The target is oxidized purine nucleoside triphosphate hydrolase.

Target sequence: MFTRKLLTLVLVVQPGRVLLGMKKRGFGAGKWNGFGGKVQSGETIEQAARRELLEESGLTVDTLHKIGNITFEFVGEMELMDVHIFRADAYTGEPTESEEMRPRWFDVDKIPFGEMWADDVLWFPLMLQKRKFLGYFKFQGHNVIVEHKLDEVQDL

Starting minibinder sequence: MTEAERQARIVRIYAKWVVILKQLVAMAKEANSLELYEAVLDKAQRLVARINEYLAEASPSAVSYIEGLKSSKEKIEGRIASLKGYVAALQ

Here is the predicted structure of the unmutated complex.
């Protein structure tokens, strides 16, 4: 029987560049990613997205745009990751390194997909064009997609 | 990067964390969430632990570095005390 874990992911985008963080340890260590984490008791999904962005990057934002929702399954795991994905186009503060994440700006033509989760290359183009999507990805381990579905949608 | 530049960068990072931590406490307070207070408390305690590691390694002659780190540490410790109070009140 599957359980479902709510998570957030925030991509901060500026003209021609995107902010990513190098995950320094734990789940996904060694990969560049957006900023996010688990939705905690007592907060909405959007509140968690803002909090995780602040914790991992030092940034605050006024407006978050819900851009996608991807469900992840890992072979052999009975917990689905229900990831709610947001885009932010403006922010306050400056990227700040933590024990968990090292932020870095990447030009959009130099996004290090080979050092990211394998699904990112499929949906980043939609996110960068402000096109909304729903996805499902089944992983064998942390590097191999064995099944997926990705659909552009009008409403999330 | 020189050692002086490295030390200045570390001081700036923890000064920024003083501000970030204040904002995180405000978010936990708005949510009135024991779970969020406990998470912020844990992060604050880890920040102090890391500062103490830097202070233990510091040359006594690195006065500005030591003073900058101690300043941030004191502010974070004040926040820890407040957080412990909030956690106790919600348990």
């Amino acid at each position: 029987m599957f359980t479902r874990k709510l998570l957030t992911l925030v991509l901060v985008v500026q003209p021609g560049r995107v902010l990513l963080g190098m995950k320094k340890r734990g789940f996904g260590a060694g990969k560049w990613n957006g900023f996010g984490g688990k939705v905690q008791s007592g907060e909405t999904i959007e509140q968690a997205a803002r909090r995780e962005l602040l914790e991992e990057s030092g940034l605050t934002v006024d407006t978050l745009h819900k851009i996608g929702n991807i469900t992840f399954e890992f072979v052999g795991e009975m917990e689905l990751m229900d990831v709610h994905i947001f885009r932010a186009d403006a922010y306050t503060g400056e990227p700040t390194e933590s024990e968990e994440m090292r932020p870095r700006w990447f030009d959009v033509d130099k996004i290090p997909f080979g050092e990211m989760w394998a699904d990112d290359v499929l949906w980043f183009p939609l996110m960068l064009q402000k096109r909304k999507f729903l996805g499902y990805f089944k992983f064998q381990g942390h590097n191999v997609i064995v099944e997926h579905k990705l659909d552009e949608v009008q409403d999330l | 990067m020189t050692e002086a530049e490295r030390q200045a960068r570390i001081v700036r990072i923890y000064a920024k964390w003083v501000v970030i931590l204040k904002q995180l406490v405000a978010m936990a307070k708005e949510a009135n969430s024991l779970e969020l207070y406990e998470a912020v408390l844990d992060k604050a305690q880890r920040l102090v632990a890391r500062i103490n590691e830097y202070l233990a390694e510091a040359s006594p002659s690195a006065v500005s570095y030591i003073e900058g780190l101690k300043s941030s540490k004191e502010k974070i410790e004040g926040r820890i005390a407040s957080l412990k109070g909030y956690v106790a009140a919600l348990q």

Every structure and outcome here comes from computational prediction, and none was measured.

## R9E

The binder with R9E was predicted to match the starting design, which remained the template, the best design so far and the base for each new variant. Arg9, in the binder's first helix, only grazed the target's Glu97, and glutamate made no lasting contact, so there was probably little to lose.

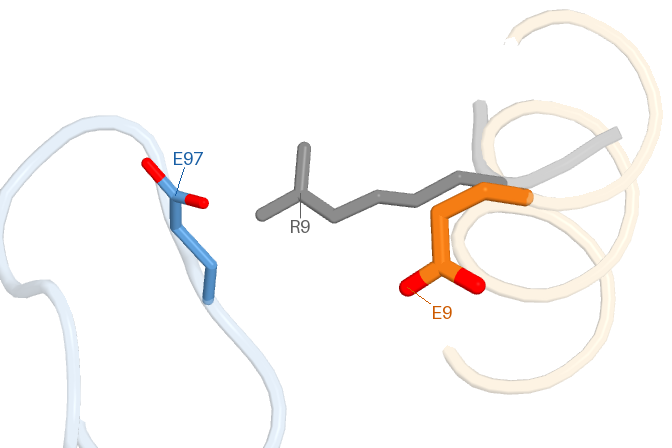
R9E near the target's Glu97, with the old side chain in gray, the new one in orange and the target in blue. Dashes in these pictures mark polar contacts in a single prediction; some don't hold up in repeat predictions, and the text doesn't count them.

## K43H

The K43H variant's modelled binding fell far below the template's. Lys43, in the binder's second helix, had rested against the target's Glu55, but with histidine the binder could not be placed reliably. A shorter, mostly uncharged side chain may suit that acidic neighbor poorly.

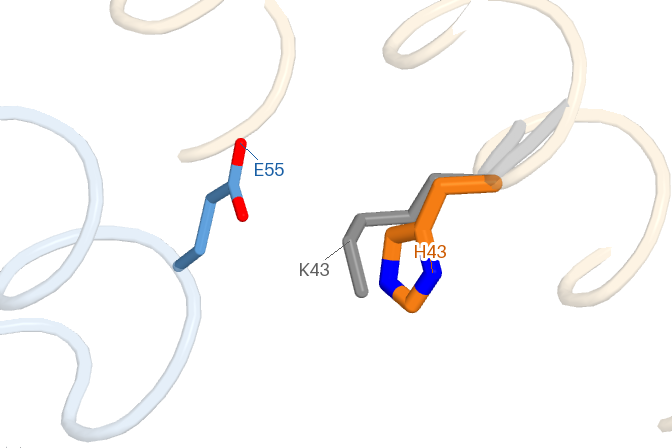
K43H overlaid on the template's pose, beside the target's Glu55.

## S33A

Adding S33A made no real difference to predicted binding. In the binder's loop, Ser33 had hydrogen-bonded to the backbone of the target's Ser41, whereas alanine sat against neighboring Gly42. The binder's Met27 and Glu35 also gained packing against the target's Arg50 and Ser41, respectively, perhaps offsetting the lost bond.

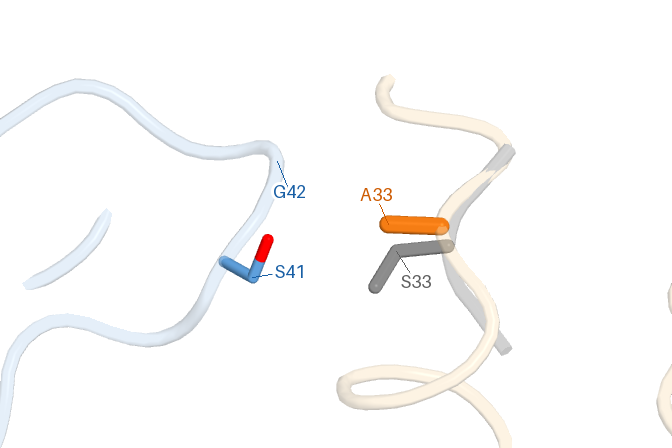
S33A with the target's Ser41 and Gly42.

## A31P

Relative to the template, A31P greatly weakened the computed association. The binder's Ala31, late in the first helix, had just brushed the target's Gly42, and the variant had no convincing bound arrangement. Proline lacks a backbone amide hydrogen and may have distorted the helix.

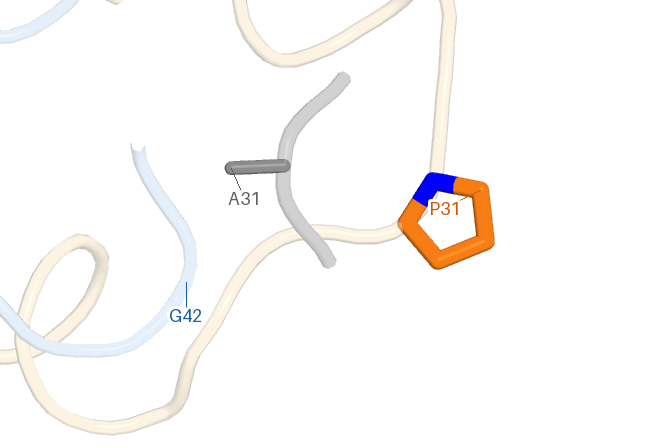
A31P overlaid on the template's pose, near the target's Gly42.

## W17L

The binder with W17L was expected to bind about as well as the template. Trp17, in the first helix, had packed against the target's Glu55, Thr96 and Ser98 and hydrogen-bonded to its Glu97 backbone. Leucine only skimmed Thr96 and Glu97. A new salt bridge from the binder's Lys43 to the target's Glu55 may have compensated.

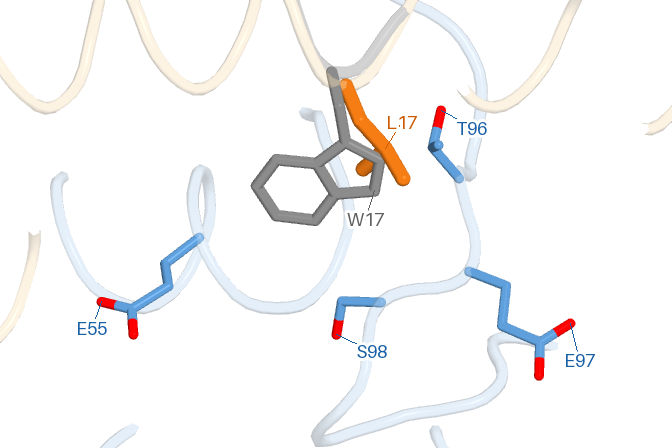
W17L with the target's Glu55, Thr96, Glu97 and Ser98.

## L24G

The L24G variant's predicted binding trailed the template's by a wide margin. Leu24, in the first helix, had lain against the target's Leu54 and Glu55. Glycine hardly reached Leu54, and the binder's Gln23 and Met27 lost hold of it too. Despite new contacts elsewhere, removing this hydrophobic packing, and perhaps loosening the helix, seemed costly.

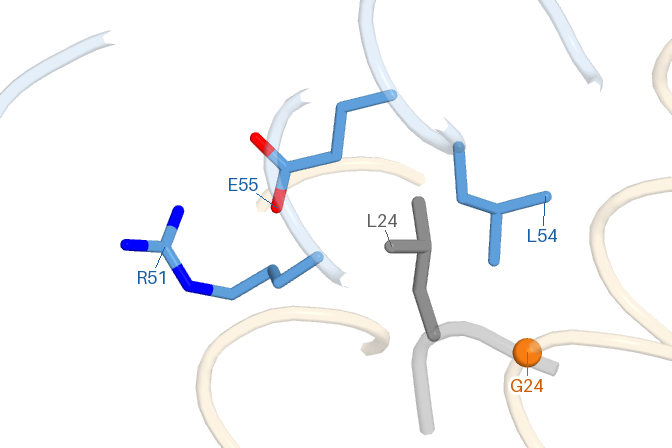
L24G with the target's Arg51, Leu54 and Glu55.

## S33T

Adding S33T was predicted to make binding much weaker. Threonine keeps the hydroxyl group that serine offered the target's Ser41 backbone, yet no dependable complex emerged. Since alanine was tolerated, the likelier problem was fitting a branched side chain into this loop.

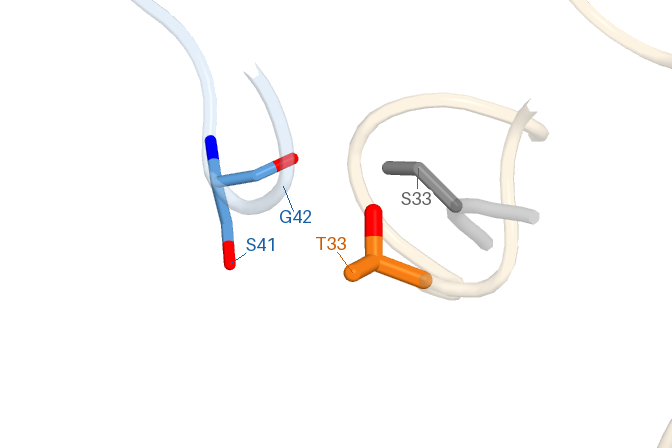
S33T overlaid on the template's pose, beside the target's Ser41 and Gly42.

## L36M

Compared with the template, L36M sharply weakened the modelled association. Leu36, in the second helix, had nestled against the target's Gln40, Glu43 and Arg51. With methionine the binder's position was uncertain, possibly because the longer side chain did not fit there.

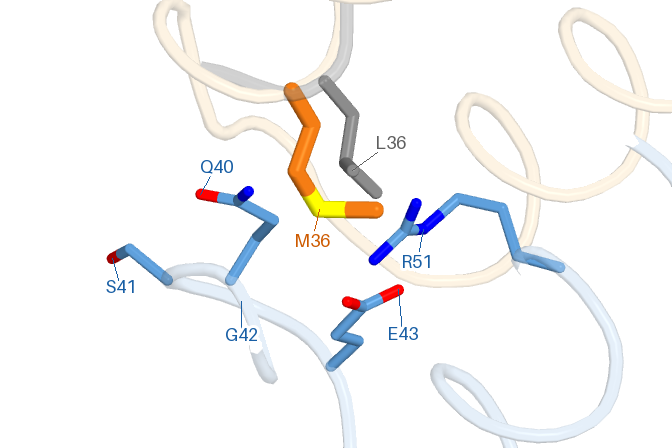
L36M overlaid on the template's pose, near the target's Gln40, Glu43 and Arg51.

## K16A

The binder with K16A was predicted to underperform the template badly. Lys16, in the first helix, had formed a salt bridge with the target's Glu94 and leaned on its Thr96. Alanine has neither that charge nor that reach, which may explain why no binding mode was well defined.

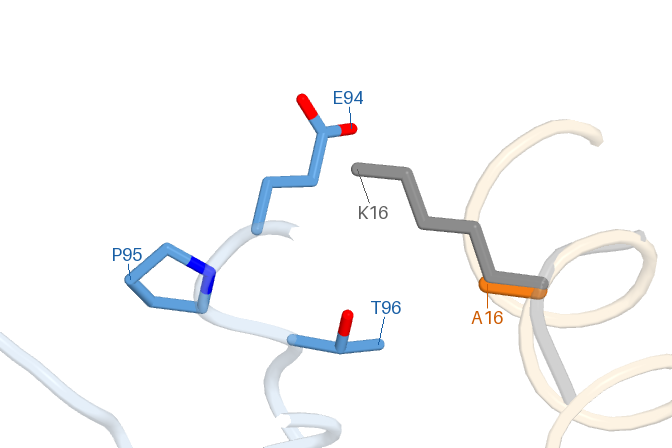
K16A overlaid on the template's pose, with the target's Glu94, Pro95 and Thr96.

## K43R

The K43R variant's computed binding paralleled the template's, so lysine stayed. Arginine formed a salt bridge with the target's Glu55, where lysine had simply packed. Set beside histidine, this suggested that the position needs a long, positively charged side chain.

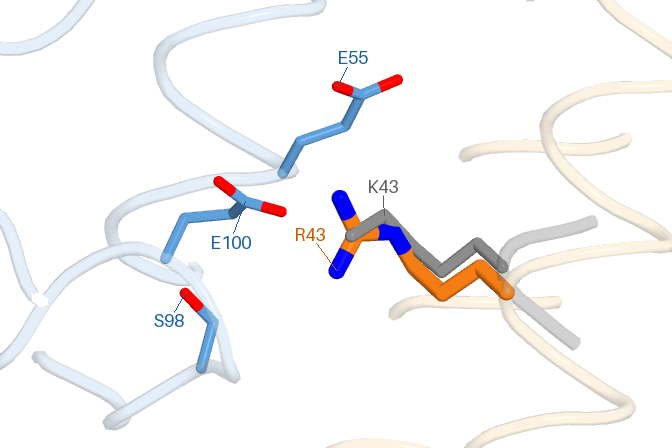
K43R with the target's Glu55, Ser98 and Glu100.

## K43M

Adding K43M was expected to make binding far weaker. Methionine approaches lysine in length but offers the target's Glu55 no charge, and the variant could not be positioned with confidence. Length alone apparently was not enough.

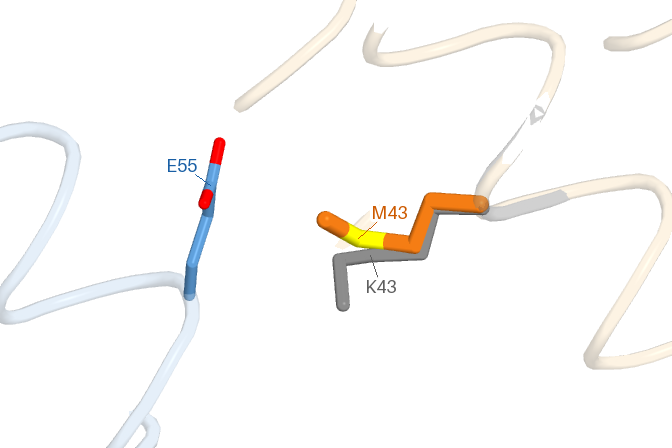
K43M overlaid on the template's pose, beside the target's Glu55.

## A31V

Relative to the template, A31V greatly strengthened the predicted association. Where alanine had scarcely met the target's Gly42, valine packed against both Gly42 and Glu43, and the binder's Met27 gained contact with the target's Arg50. The extra methyl groups probably filled spare room at the helix's end. This variant became the template.

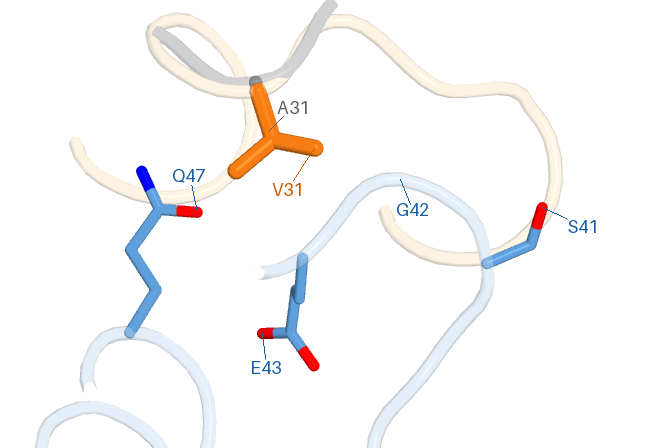
A31V with the target's Ser41, Gly42, Glu43 and Gln47.

## I13N

The binder with I13N matched the new template in modelled binding, and the mutation was not kept. At this first-helix position, isoleucine and asparagine both made only glancing contact with the target's Thr96 and Glu97, which may be why polarity mattered little.

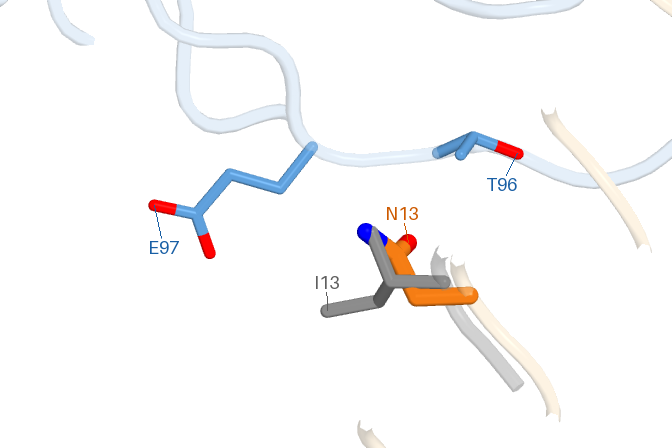
I13N with the target's Thr96 and Glu97.

## L36V

The L36V variant's predicted binding far outperformed the template's. Valine kept contact with the target's Gln40 and Glu43 but released Arg51. The binder's Ser33 and Ala39 now met the target's Gly42 and Gln40, respectively, and its Lys43 hydrogen-bonded to the target's Glu55 backbone.

The binder's Gln23 and Val31 lost their respective packing against the target's Leu54 and Gly42, but the shorter side chain may have let the second helix settle closer. L36V joined A31V in the template.

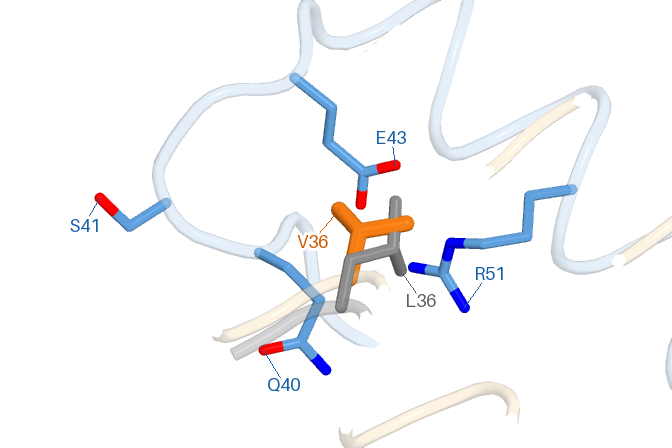
L36V with the target's Gln40, Ser41, Glu43 and Arg51.

## L24Y

Adding L24Y made computed binding much weaker. Tyrosine reached the target's Arg51 and hydrogen-bonded to its Glu55, but gave up Leu54, while the binder's Ala39 came away from the target's Gln40. The new polar bond apparently could not make up for a poorer fit.

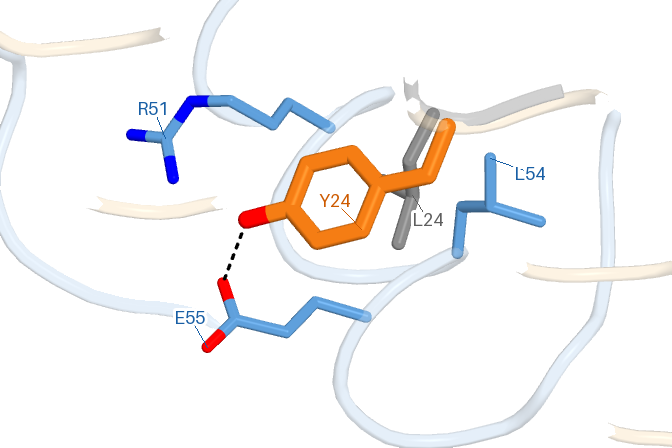
L24Y with the target's Arg51, Leu54 and Glu55.

## L24F

Against the template, L24F greatly weakened the modelled association. Phenylalanine retained the target's Leu54 and Glu55 and added Arg51, and the binder's Arg46 gained a salt bridge to that same glutamate. However, the binder's Ala39 and Lys43 lost the target's Gln40 and Ser98, respectively. Both aromatic rings may have nudged the second helix out of place.

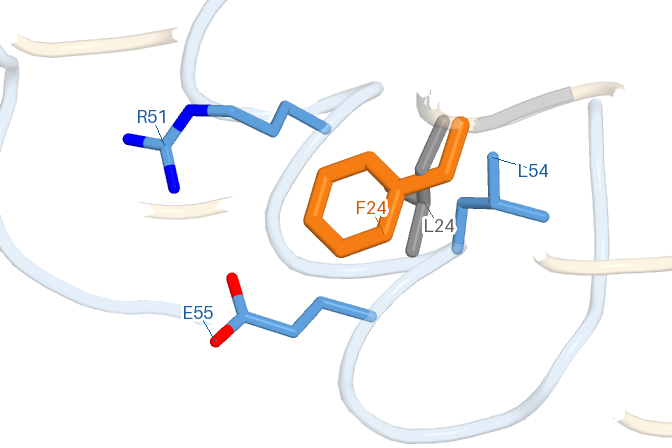
L24F with the target's Arg51, Leu54 and Glu55.

## K43Y

The binder with K43Y was predicted to fall far short of the template. In this template, Lys43 hydrogen-bonded to the target's Ser98 and Glu55 backbone and formed a salt bridge with its Glu99. Bulky, neutral tyrosine gave no trustworthy complex, consistent with a need for positive charge.

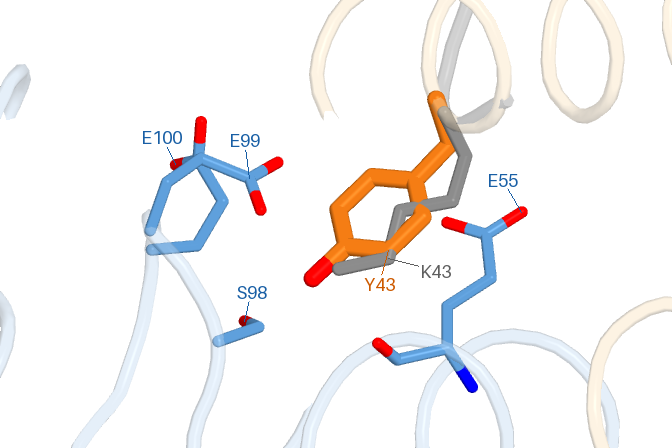
K43Y overlaid on the template's pose, with the target's Glu55, Ser98, Glu99 and Glu100.

## K16L

The K16L variant's expected binding was far poorer than the template's. Leucine still touched the target's Thr96 but lost the salt bridge to Glu94. The binder's Arg12 took over that bridge, while its Ala39 parted from the target's Gln40. As with alanine, the result suggested that the charge matters at position 16 itself.

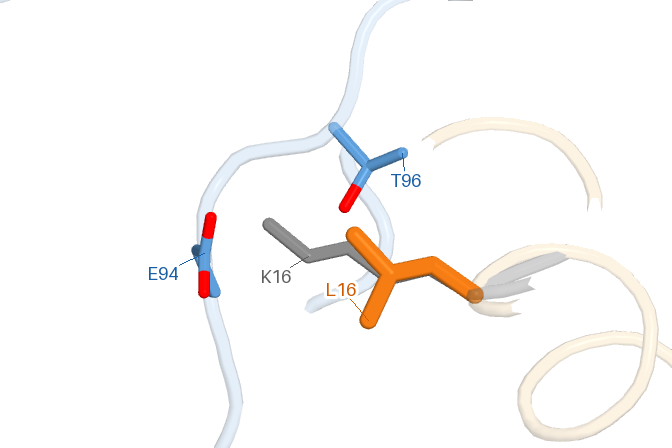
K16L with the target's Glu94 and Thr96.

## What this target wants

The best design carried A31V and L36V, and its predicted binding was far better than the starting design's.

Final sequence: MTEAERQARIVRIYAKWVVILKQLVAMAKEVNSLEVYEAVLDKAQRLVARINEYLAEASPSAVSYIEGLKSSKEKIEGRIASLKGYVAALQ

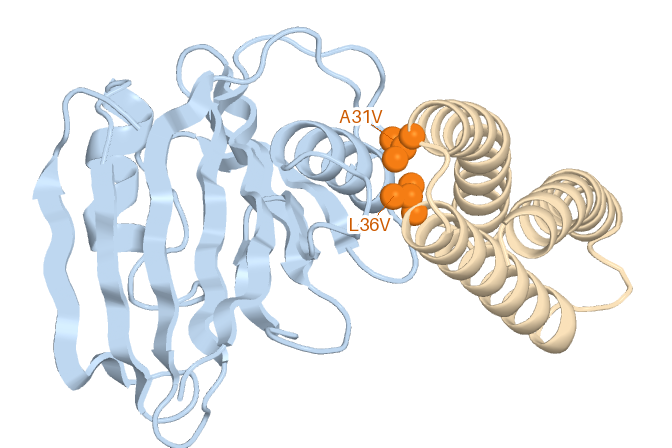
The final complex, with the target in pale blue, the binder in pale orange and the side chains changed by A31V and L36V as orange spheres.

The predictions favor compact hydrophobic side chains against the target's loop from Gln40 to Glu43, with valine at binder positions 31 and 36. Between them, position 33 accepted serine or alanine. Against the target's helix around Leu54, leucine was the best residue tried at binder position 24, flanked by the untested Ile20 and Met27.

They also favor long, positive side chains facing the target's glutamates: lysine at binder position 16 for Glu94, and lysine at 43 for Glu55 and Glu99, although arginine at 43 did as well in the starting design. Binder positions 9, 13 and even the well-connected 17 each tolerated the one mutation tried.

The changes to avoid, by these predictions, are neutral residues at binder positions 16 and 43, glycine or aromatic rings at 24, proline at 31, threonine at 33 and methionine at 36.